# Reading the interface between a minibinder and IQGAP1

The target is a segment of the scaffold protein IQGAP1: MCCLFELLGLAAVTRINAAIRMGNSEKTMAEMMNPEAQLPEVYAFAADLYQKELATLQQQSHDGNLTHLELSVAVEMFSSVALINRALDSGDVSTVWKQ

The starting design is an 81-residue minibinder: EEFSEEEEERIEEIRRLLEEGDEEALIDFVLENDISKIDLLRFFAAILERTDDPEERAQYFSFFAAVWPRYSRIFRERAAQ

The two are predicted to dock like this:
Amino acid sequence: MCCLFELLGLAAVTRINAAIRMGNSEKTMAEMMNPEAQLPEVYAFAADLYQKELATLQQQSHDGNLTHLELSVAVEMFSSVALINRALDSGDVSTVWKQ
Amino acid sequence: EEFSEEEEERIEEIRRLLEEGDEEALIDFVLENDISKIDLLRFFAAILERTDDPEERAQYFSFFAAVWPRYSRIFRERAAQ
């Protein structure tokens, strides 16, 4: 029997997948930032990065939904990329992830 | 998650390449085997779940974050051809 905490997390994952499908980067960010989602830190300045990459991953998934584990790993990876890109944009190396 | 024998072989090869830190070899392996972005993510998640040493986990994660943008760019470029 699932506890309430697990049920809230499953509902949050459902809402995130729905937002990604809609293509609404602001809604996707809001749902990922919801504490019930239990995801790694998400950075608002990179909203387009998350939406673009997550949409591709979702389209490639066999049932059209990303699992909590897939979301967690992806979000942490994209957050790391976002921070690196921001650091590079501040006047260091011209390598740009977003190309 | 349950993986086929072929998937397990690919997971182990990817883990070995992560341990070696050879970006070019990993990208070549993924492209030669037509591994999709979602499958690469699934395999990476499996490797992380199977790795207990926090330093190894962090090293693998850092490596994947460095490789993913290049891989994603190659996909976009091939789709545009």
């Amino acid at each position: 029997m699932c506890c309430l905490f697990e049920l809230l997390g499953l509902a949050a994952v459902t809402r995130i997948n729905a937002a990604i499908r809609m293509g609404n980067s602001e809604k996707t960010m809001a749902e990922m930032m919801n504490p019930e989602a239990q995801l790694p830190e998400v950075y608002a300045f990179a909203a387009d990065l998350y939406q673009k990459e997550l949409a591709t991953l979702q389209q490639q998934s066999h049932d059209g939904n990303l699992t909590h584990l897939e979301l967690s790993v992806a979000v942490e990876m994209f957050s790391s990329v976002a921070l690196i890109n921001r650091a590079l944009d501040s006047g260091d190396v011209s390598t740009v992830w977003k190309q | 998650e349950e993986f086929s024998e072929e998937e397990e072989e690919r997971i182990e090869e990817i883990r070995r390449l992560l341990e070696e830190g050879d970006e070019e070899a990993l990208i070549d392996f993924v492209l030669e085997n037509d591994i999709s972005k979602i499958d690469l993510l699934r395999f990476f998640a499996a490797i992380l779940e199977r790795t207990d040493d926090p330093e190894e986990r962090a090293q693998y994660f850092s490596f994947f974050a460095a490789v993913w943008p290049r891989y994603s760019r190659i996909f976009r470029e091939r789709a545009a051809q």

The site is mostly helical. The target offers a nonpolar surface that includes Leu57, Val73, Ala74, Met77, Phe78, Val81 and Ile84, along with charged Lys52, Glu53, Glu70 and Glu76 and a loop carrying Ser61 and His62. The binder meets it mainly through helices 3 and 4.

Every structure and binding effect described here is computed, not measured. All mutations are in the binder, and each design is built on and compared with the best design so far.

## 1. Are Ile38→Pro and Arg76→Leu favourable for binding?

No, they are predicted to be highly unfavourable, and the starting design stays. Ile38, in helix 3, rests against target Leu57 and Gln60 and makes a backbone hydrogen bond to Gln60. Arg76, in helix 4, lies near the similarly charged target Lys52. The variant cannot be placed reliably on the target. Proline, which has no backbone NH and distorts helices, is a plausible cause.

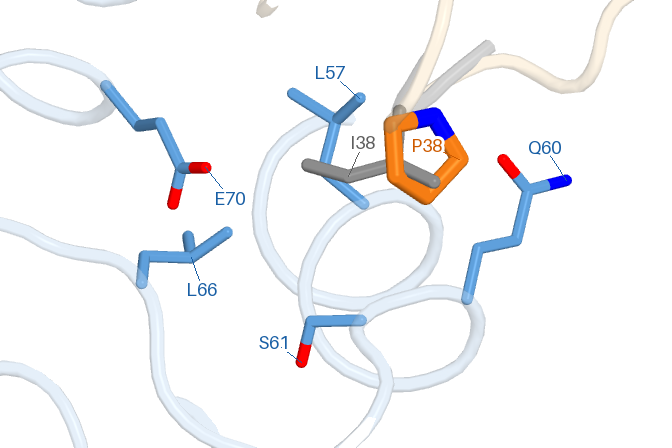
Ile38→Pro overlaid on the earlier pose near target Leu57, Gln60 and Glu70, with the old side chain gray, the new one orange and the target's residues blue. Throughout, dashed lines are the polar contacts of just the one model drawn; the discussion ignores those that don't recur across predictions.

## 2. What do Ile38→Tyr and Ser62→Leu do to affinity?

They raise predicted affinity, making this the best design so far. Tyr38 keeps the backbone bond to target Gln60 and trades the Leu57 contact for packing against target Ser61, His62, Leu66 and Glu70. It also hydrogen-bonds to Glu70. A broad ring with a polar tip seems to suit this partly polar area. In helix 4, Leu62 grazes target Gln99, where serine had no lasting contact. Tyrosine looks the larger contributor, though neither mutation is tested alone.

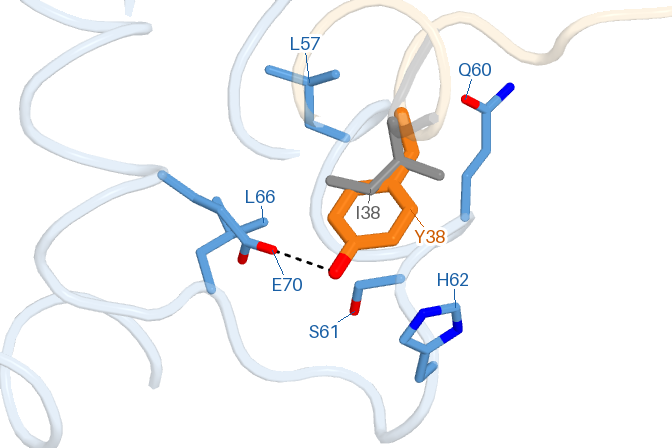
Ile38→Tyr beside target Gln60, Ser61, His62, Leu66 and Glu70.

## 3. What do Leu41→Ala, Glu49→Thr and Ser72→Lys do to the strength of the complex?

They weaken the modelled complex greatly and are dropped. In helix 3, Leu41 nestles among target Leu57, Glu70, Val73 and Ala74, and Glu49 touches target Leu69. In helix 4, Ser72 hydrogen-bonds to target Glu53. No dependable arrangement emerges for the variant. Alanine could leave a cavity at position 41, but either of the other mutations may also matter.

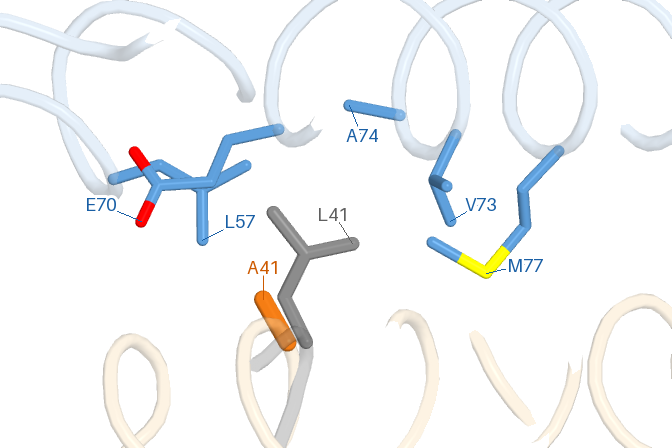
Leu41→Ala overlaid on the earlier pose among target Leu57, Glu70, Val73 and Ala74.

## 4. Do Ala45→Gly, Leu48→Asn and Leu62→Gly favour binding?

No, the prediction is unfavourable, and they are set aside. Ala45, in helix 3, packs against target Leu69 and Val73, whereas glycine only skims Val73. Asn48 loses leucine's contact with Val73, and Gly62 swaps a faint touch on target Gln99 for one on Ile84. Tyr38 also slips off target His62. Reduced nonpolar coverage probably hurts, and the glycines may loosen both helices.

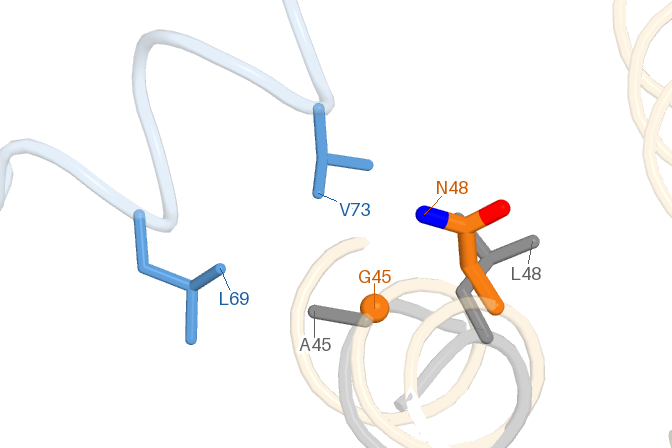
Ala45→Gly and Leu48→Asn opposite target Leu69 and Val73.

## 5. How do Ser36→Gln, Glu49→Tyr and Ala65→Ser affect affinity?

They lower computed affinity and are not kept. Gln36, in the loop before helix 3, merely brushes target Gln60, as serine does. Tyr49 gives up the contact with target Leu69. Ala65, in helix 4, sits against target Ser80 and Val81, but serine makes only glancing contact with these and Met77. Its hydroxyl may be a poor match for such a largely nonpolar spot.

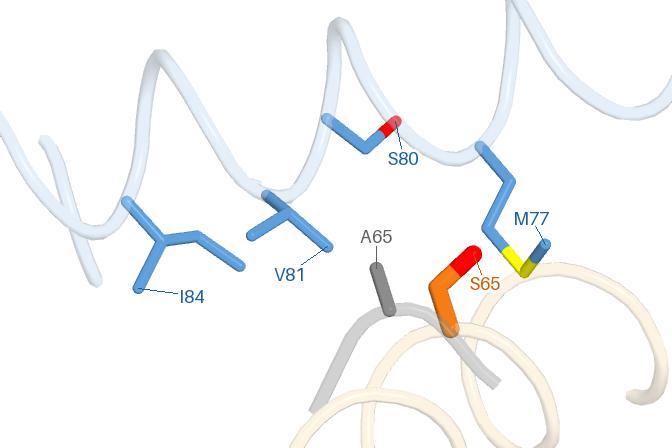
Ala65→Ser facing target Met77, Ser80 and Val81.

## 6. How do Lys37→Met, Ala65→Leu and Arg76→Thr change the strength of the complex?

They are predicted to weaken it, so the best design so far stands. Lys37, in helix 3, forms a salt bridge with target Glu53 and leans on target Thr56. Methionine keeps only the backbone bond to target Gln60. Leu65 adds contact with target Met77, and Thr76 ends the like-charge pairing with target Lys52. However, binder Trp68 loses its hydrogen bond to Glu53, and binder Pro69 leaves target Val81. The losses around Glu53 may outweigh the gains.

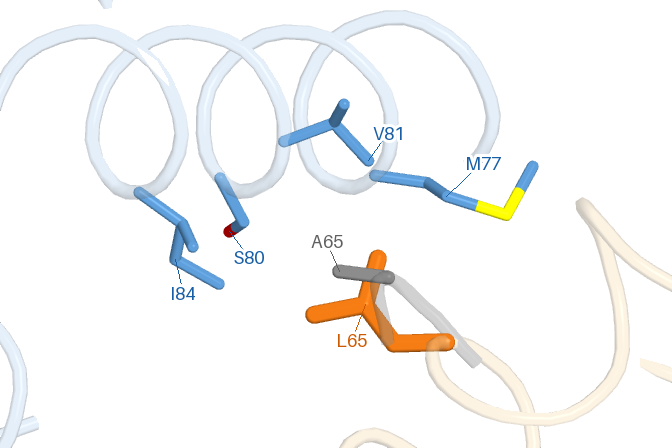
Ala65→Leu beside target Met77, Ser80, Val81 and Ile84.

## 7. Is combining Ser36→Asn with Tyr38→Ser favourable for binding?

No, it is predicted to be very unfavourable and is discarded. Asn36 settles more firmly against target Gln60. Ser38 keeps its contacts with Gln60 but loses those with target Ser61, His62, Leu66 and Glu70, including the hydrogen bond to Glu70. Serine retains a hydroxyl, yet apparently lacks the reach to use it there.

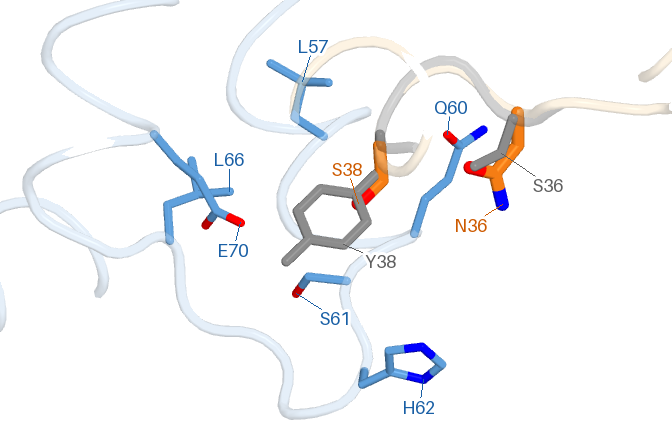
Tyr38→Ser and Ser36→Asn near target Gln60, Ser61, His62 and Glu70.

## 8. What happens to affinity with Ser36→Arg, Tyr38→Asp and Phe44→Arg?

Predicted affinity falls sharply, and the mutations are abandoned. Before the change, Ser36 brushes target Gln60, Tyr38 spans Gln60 to Glu70, and Phe44 in helix 3 covers target Val73. Afterwards the binder's placement is uncertain. Aspartate could repel Glu70, while arginine at position 44 would bring a charge to nonpolar Val73, but these effects cannot be separated.

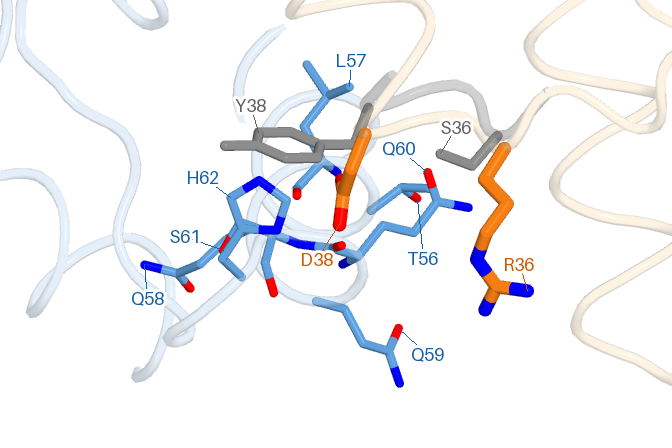
Tyr38→Asp and Ser36→Arg overlaid on the earlier pose near target Leu57, Gln60, Ser61 and His62.

## 9. What happens to the strength of the complex with Leu41→Tyr, Leu48→Ile and Glu49→Lys?

The modelled complex becomes much weaker, and none is retained. The original residues line helix 3, with Leu41 among target Leu57, Glu70, Val73 and Ala74, Leu48 on Val73 and Glu49 on Leu69. The variant has no trustworthy pose. Tyrosine may be too bulky at position 41. Together with the alanine design, this hints at a space that fits leucine closely.

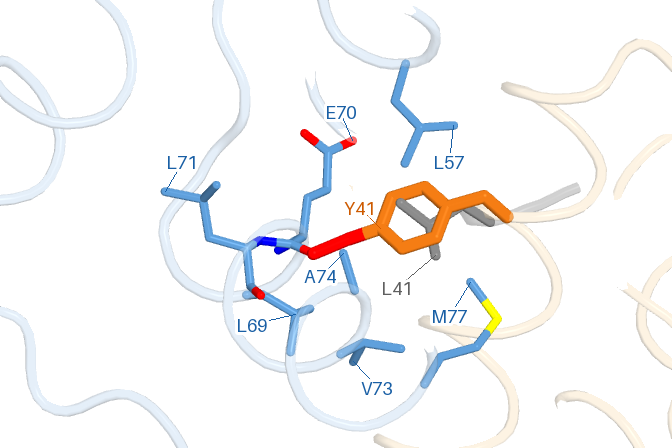
Leu41→Tyr amid target Leu57, Glu70, Val73 and Ala74.

## 10. Are Lys37→His and Trp68→Phe favourable changes?

No, predicted binding is far poorer, and both are left behind. His37 keeps contact with target Thr56 and adds a hydrogen bond to target Gln60, but loses the salt bridge to target Glu53. Trp68, in helix 4, lies against target Leu57, Met77 and Phe78 while hydrogen-bonding to Glu53. Phenylalanine, smaller and without a ring NH, holds only Met77 and Phe78. Losing both links to Glu53 is a likely part of the cost.

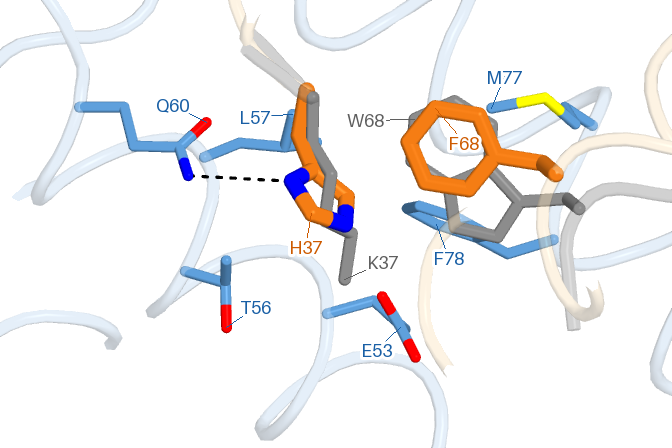
Trp68→Phe and Lys37→His around target Glu53, Leu57, Gln60, Met77 and Phe78.

## 11. What do Phe61→Lys, Ala66→Leu and Arg76→Asp do to affinity?

They raise predicted affinity, and all three helix 4 mutations join the best design so far. Lys61 gives up phenylalanine's packing on target Val73 and Met77 but stays against target Glu76, now with a salt bridge. Leu66 reaches target Ile84, which alanine does not. Asp76 turns the like-charge encounter with target Lys52 into a salt bridge.

Some packing fades at binder Ala45, Leu48 and Ala65. Better charge matching and the new nonpolar contact seem to outweigh this, though no single mutation can take the credit.

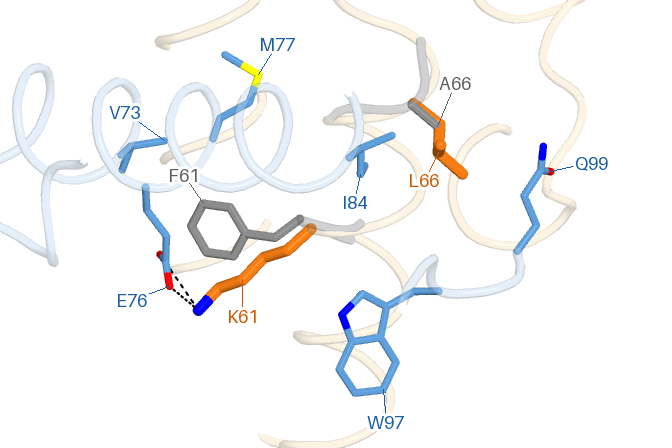
Phe61→Lys and Ala66→Leu near target Glu76, Met77 and Ile84.

## 12. What do Leu62→Phe and Phe64→Asn do to the strength of the complex?

Nothing notable is predicted, so the best design so far is unchanged. Leu62 by now rests on target Trp97, and phenylalanine shifts to target Ile84. In the same helix, Asn64 loosens the contact with target Met77, while binder Ala65 regains target Ser80. Small gains and losses may cancel.

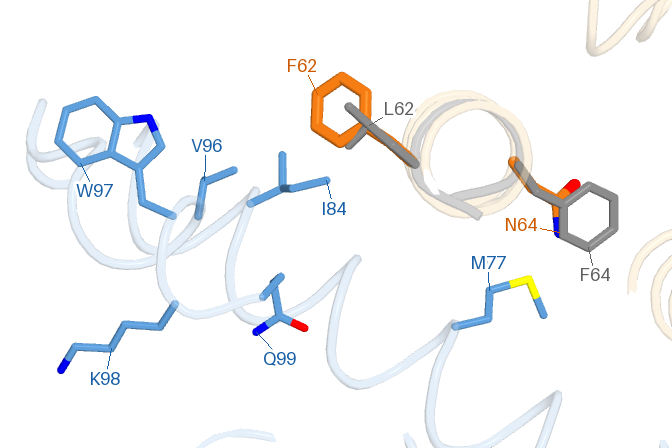
Leu62→Phe and Phe64→Asn near target Met77, Ile84 and Trp97.

## 13. Do Leu62→Lys and Phe63→Val favour binding?

They are neutral in the prediction and are not adopted. Lys62 only grazes target Trp97 and Gln99, and Val63 loses phenylalanine's contact with Gln99. Since this packing goes at no clear cost, this part of helix 4 probably contributes little.

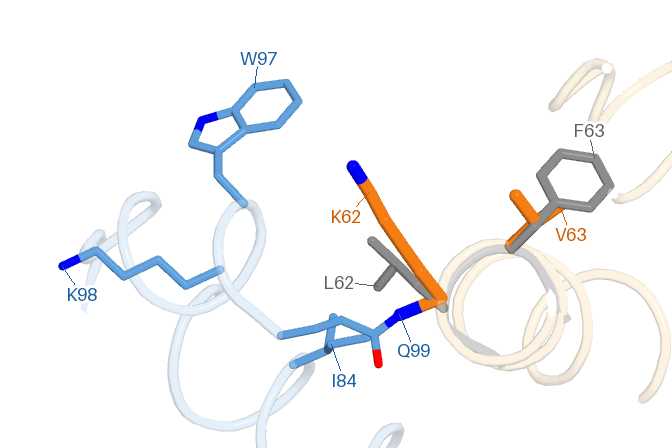
Leu62→Lys and Phe63→Val beside target Trp97 and Gln99.

## 14. How do Ser36→Thr, Tyr38→Lys and Ala45→Ile affect affinity?

Computed affinity holds steady, and the best design so far remains. Thr36 still just touches target Gln60. Lys38 leaves target His62 and Leu66 but keeps Gln60, hydrogen-bonds to Ser61 and forms a salt bridge with Glu70. Ile45 extends alanine's contact with target Val73 to Leu69 and Glu70, while binder Trp68 loses target Leu57. Lysine seems long enough to do much of tyrosine's job, although isoleucine may be covering a shortfall.

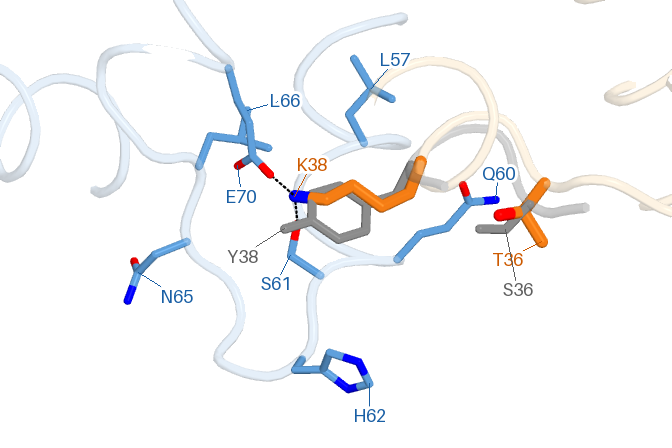
Tyr38→Lys and Ser36→Thr near target Gln60, Ser61 and Glu70.

## 15. How do Lys37→Tyr and Phe75→His change the strength of the complex?

They weaken it in the model and are passed over. Tyr37 preserves the packing on target Thr56 and the backbone bond to target Gln60, but not the salt bridge with target Glu53. In helix 4, Phe75 has only faint contact with Thr56 and Gln60, and histidine keeps just the latter. The missing charge at position 37 is the likelier explanation.

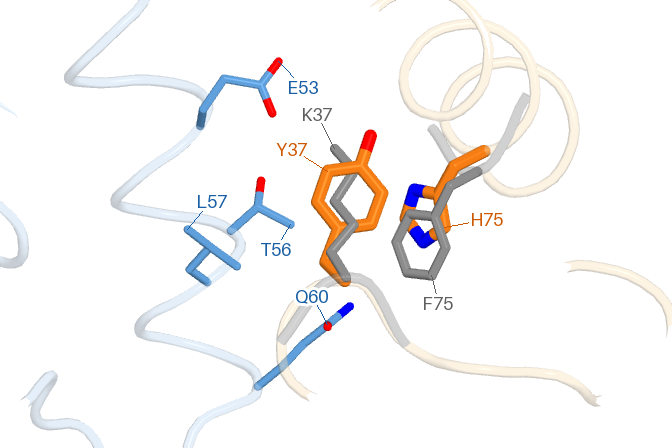
Lys37→Tyr and Phe75→His near target Glu53, Thr56 and Gln60.

## 16. Is combining Ala45→Leu with Lys61→Val favourable for binding?

It is predicted to neither help nor harm, and is not carried forward. Leu45 adds target Leu69 and Glu70 to alanine's contact with Val73. Val61 still touches target Glu76 but cannot form a salt bridge. Binder Arg57 supplies one instead, and binder Ala65 returns to target Ser80 and Val81. These replacements may mask the loss of lysine.

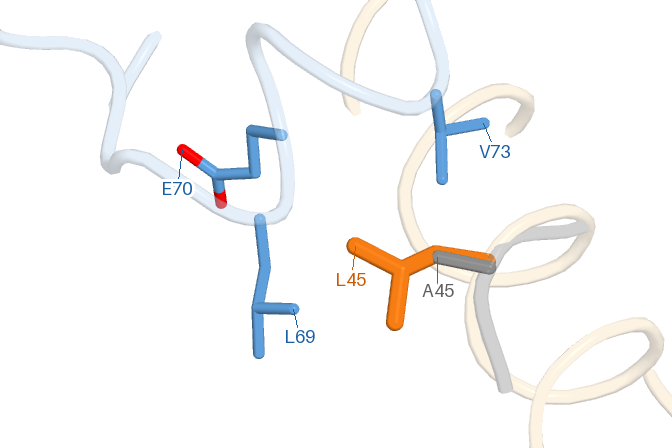
Ala45→Leu against target Leu69, Glu70 and Val73.

## 17. What happens to affinity with Lys37→Leu, Leu48→Phe and Leu66→Pro?

Predicted affinity drops steeply, and the mutations are not kept. Leu37 loses target Glu53 and Thr56, retaining only the backbone bond to Gln60. Phe48 exchanges a light touch on target Val73 for packing on target Glu76. Pro66 nearly lets go of target Ile84 and may bend helix 4, compounding the loss of the salt bridge.

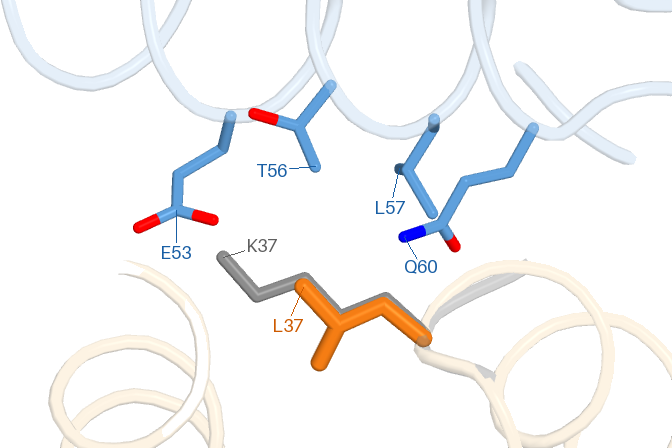
Lys37→Leu beside target Glu53, Thr56 and Gln60.

## The best design and what the target wants

The best overall is design 11, which carries Ile38→Tyr, Phe61→Lys, Ser62→Leu, Ala66→Leu and Arg76→Asp. It is predicted to bind better than the starting design, with a confidently modelled interface.

Its sequence is: EEFSEEEEERIEEIRRLLEEGDEEALIDFVLENDISKYDLLRFFAAILERTDDPEERAQYKLFFALVWPRYSRIFDERAAQ

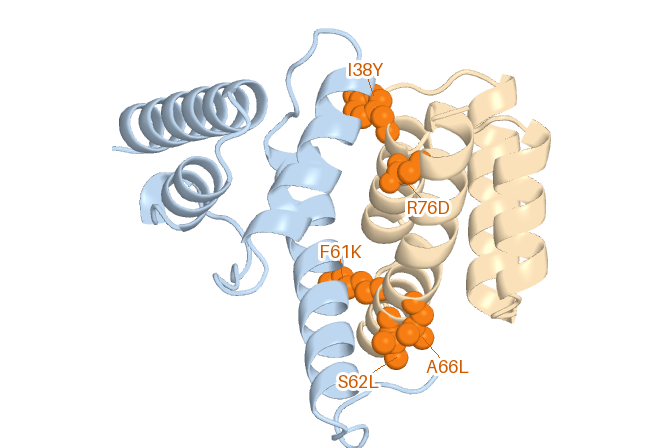
The final complex, with the target pale blue, the binder pale orange and the side chains that differ from the start as orange spheres.

The predictions favour a nonpolar core made of binder Leu41, Phe44 and Trp68, covering target Leu57, Val73, Ala74, Met77 and Phe78. Binder Leu66 and Pro69 extend it to target Ile84 and Val81. Because mutations always come in groups, each preference is an inference.

Around that core, the predictions favour complementary polar partners. Target Glu53 is met by binder Lys37, Trp68 and Ser72, and every design that replaces Lys37 fares worse. Position 38 suits a long side chain able to bond with target Glu70, such as tyrosine or perhaps lysine. Aspartate at 76 complements target Lys52, and a positive residue at 61 or nearby complements target Glu76.

Binder positions 62 to 64 appear tolerant, and position 45 accepts larger aliphatic residues without clear gain. The predictions argue against proline or glycine in the contact helices, short polar or acidic residues at 38, resizing Leu41 or shrinking Trp68, and putting polar side chains against target Val73 or Val81.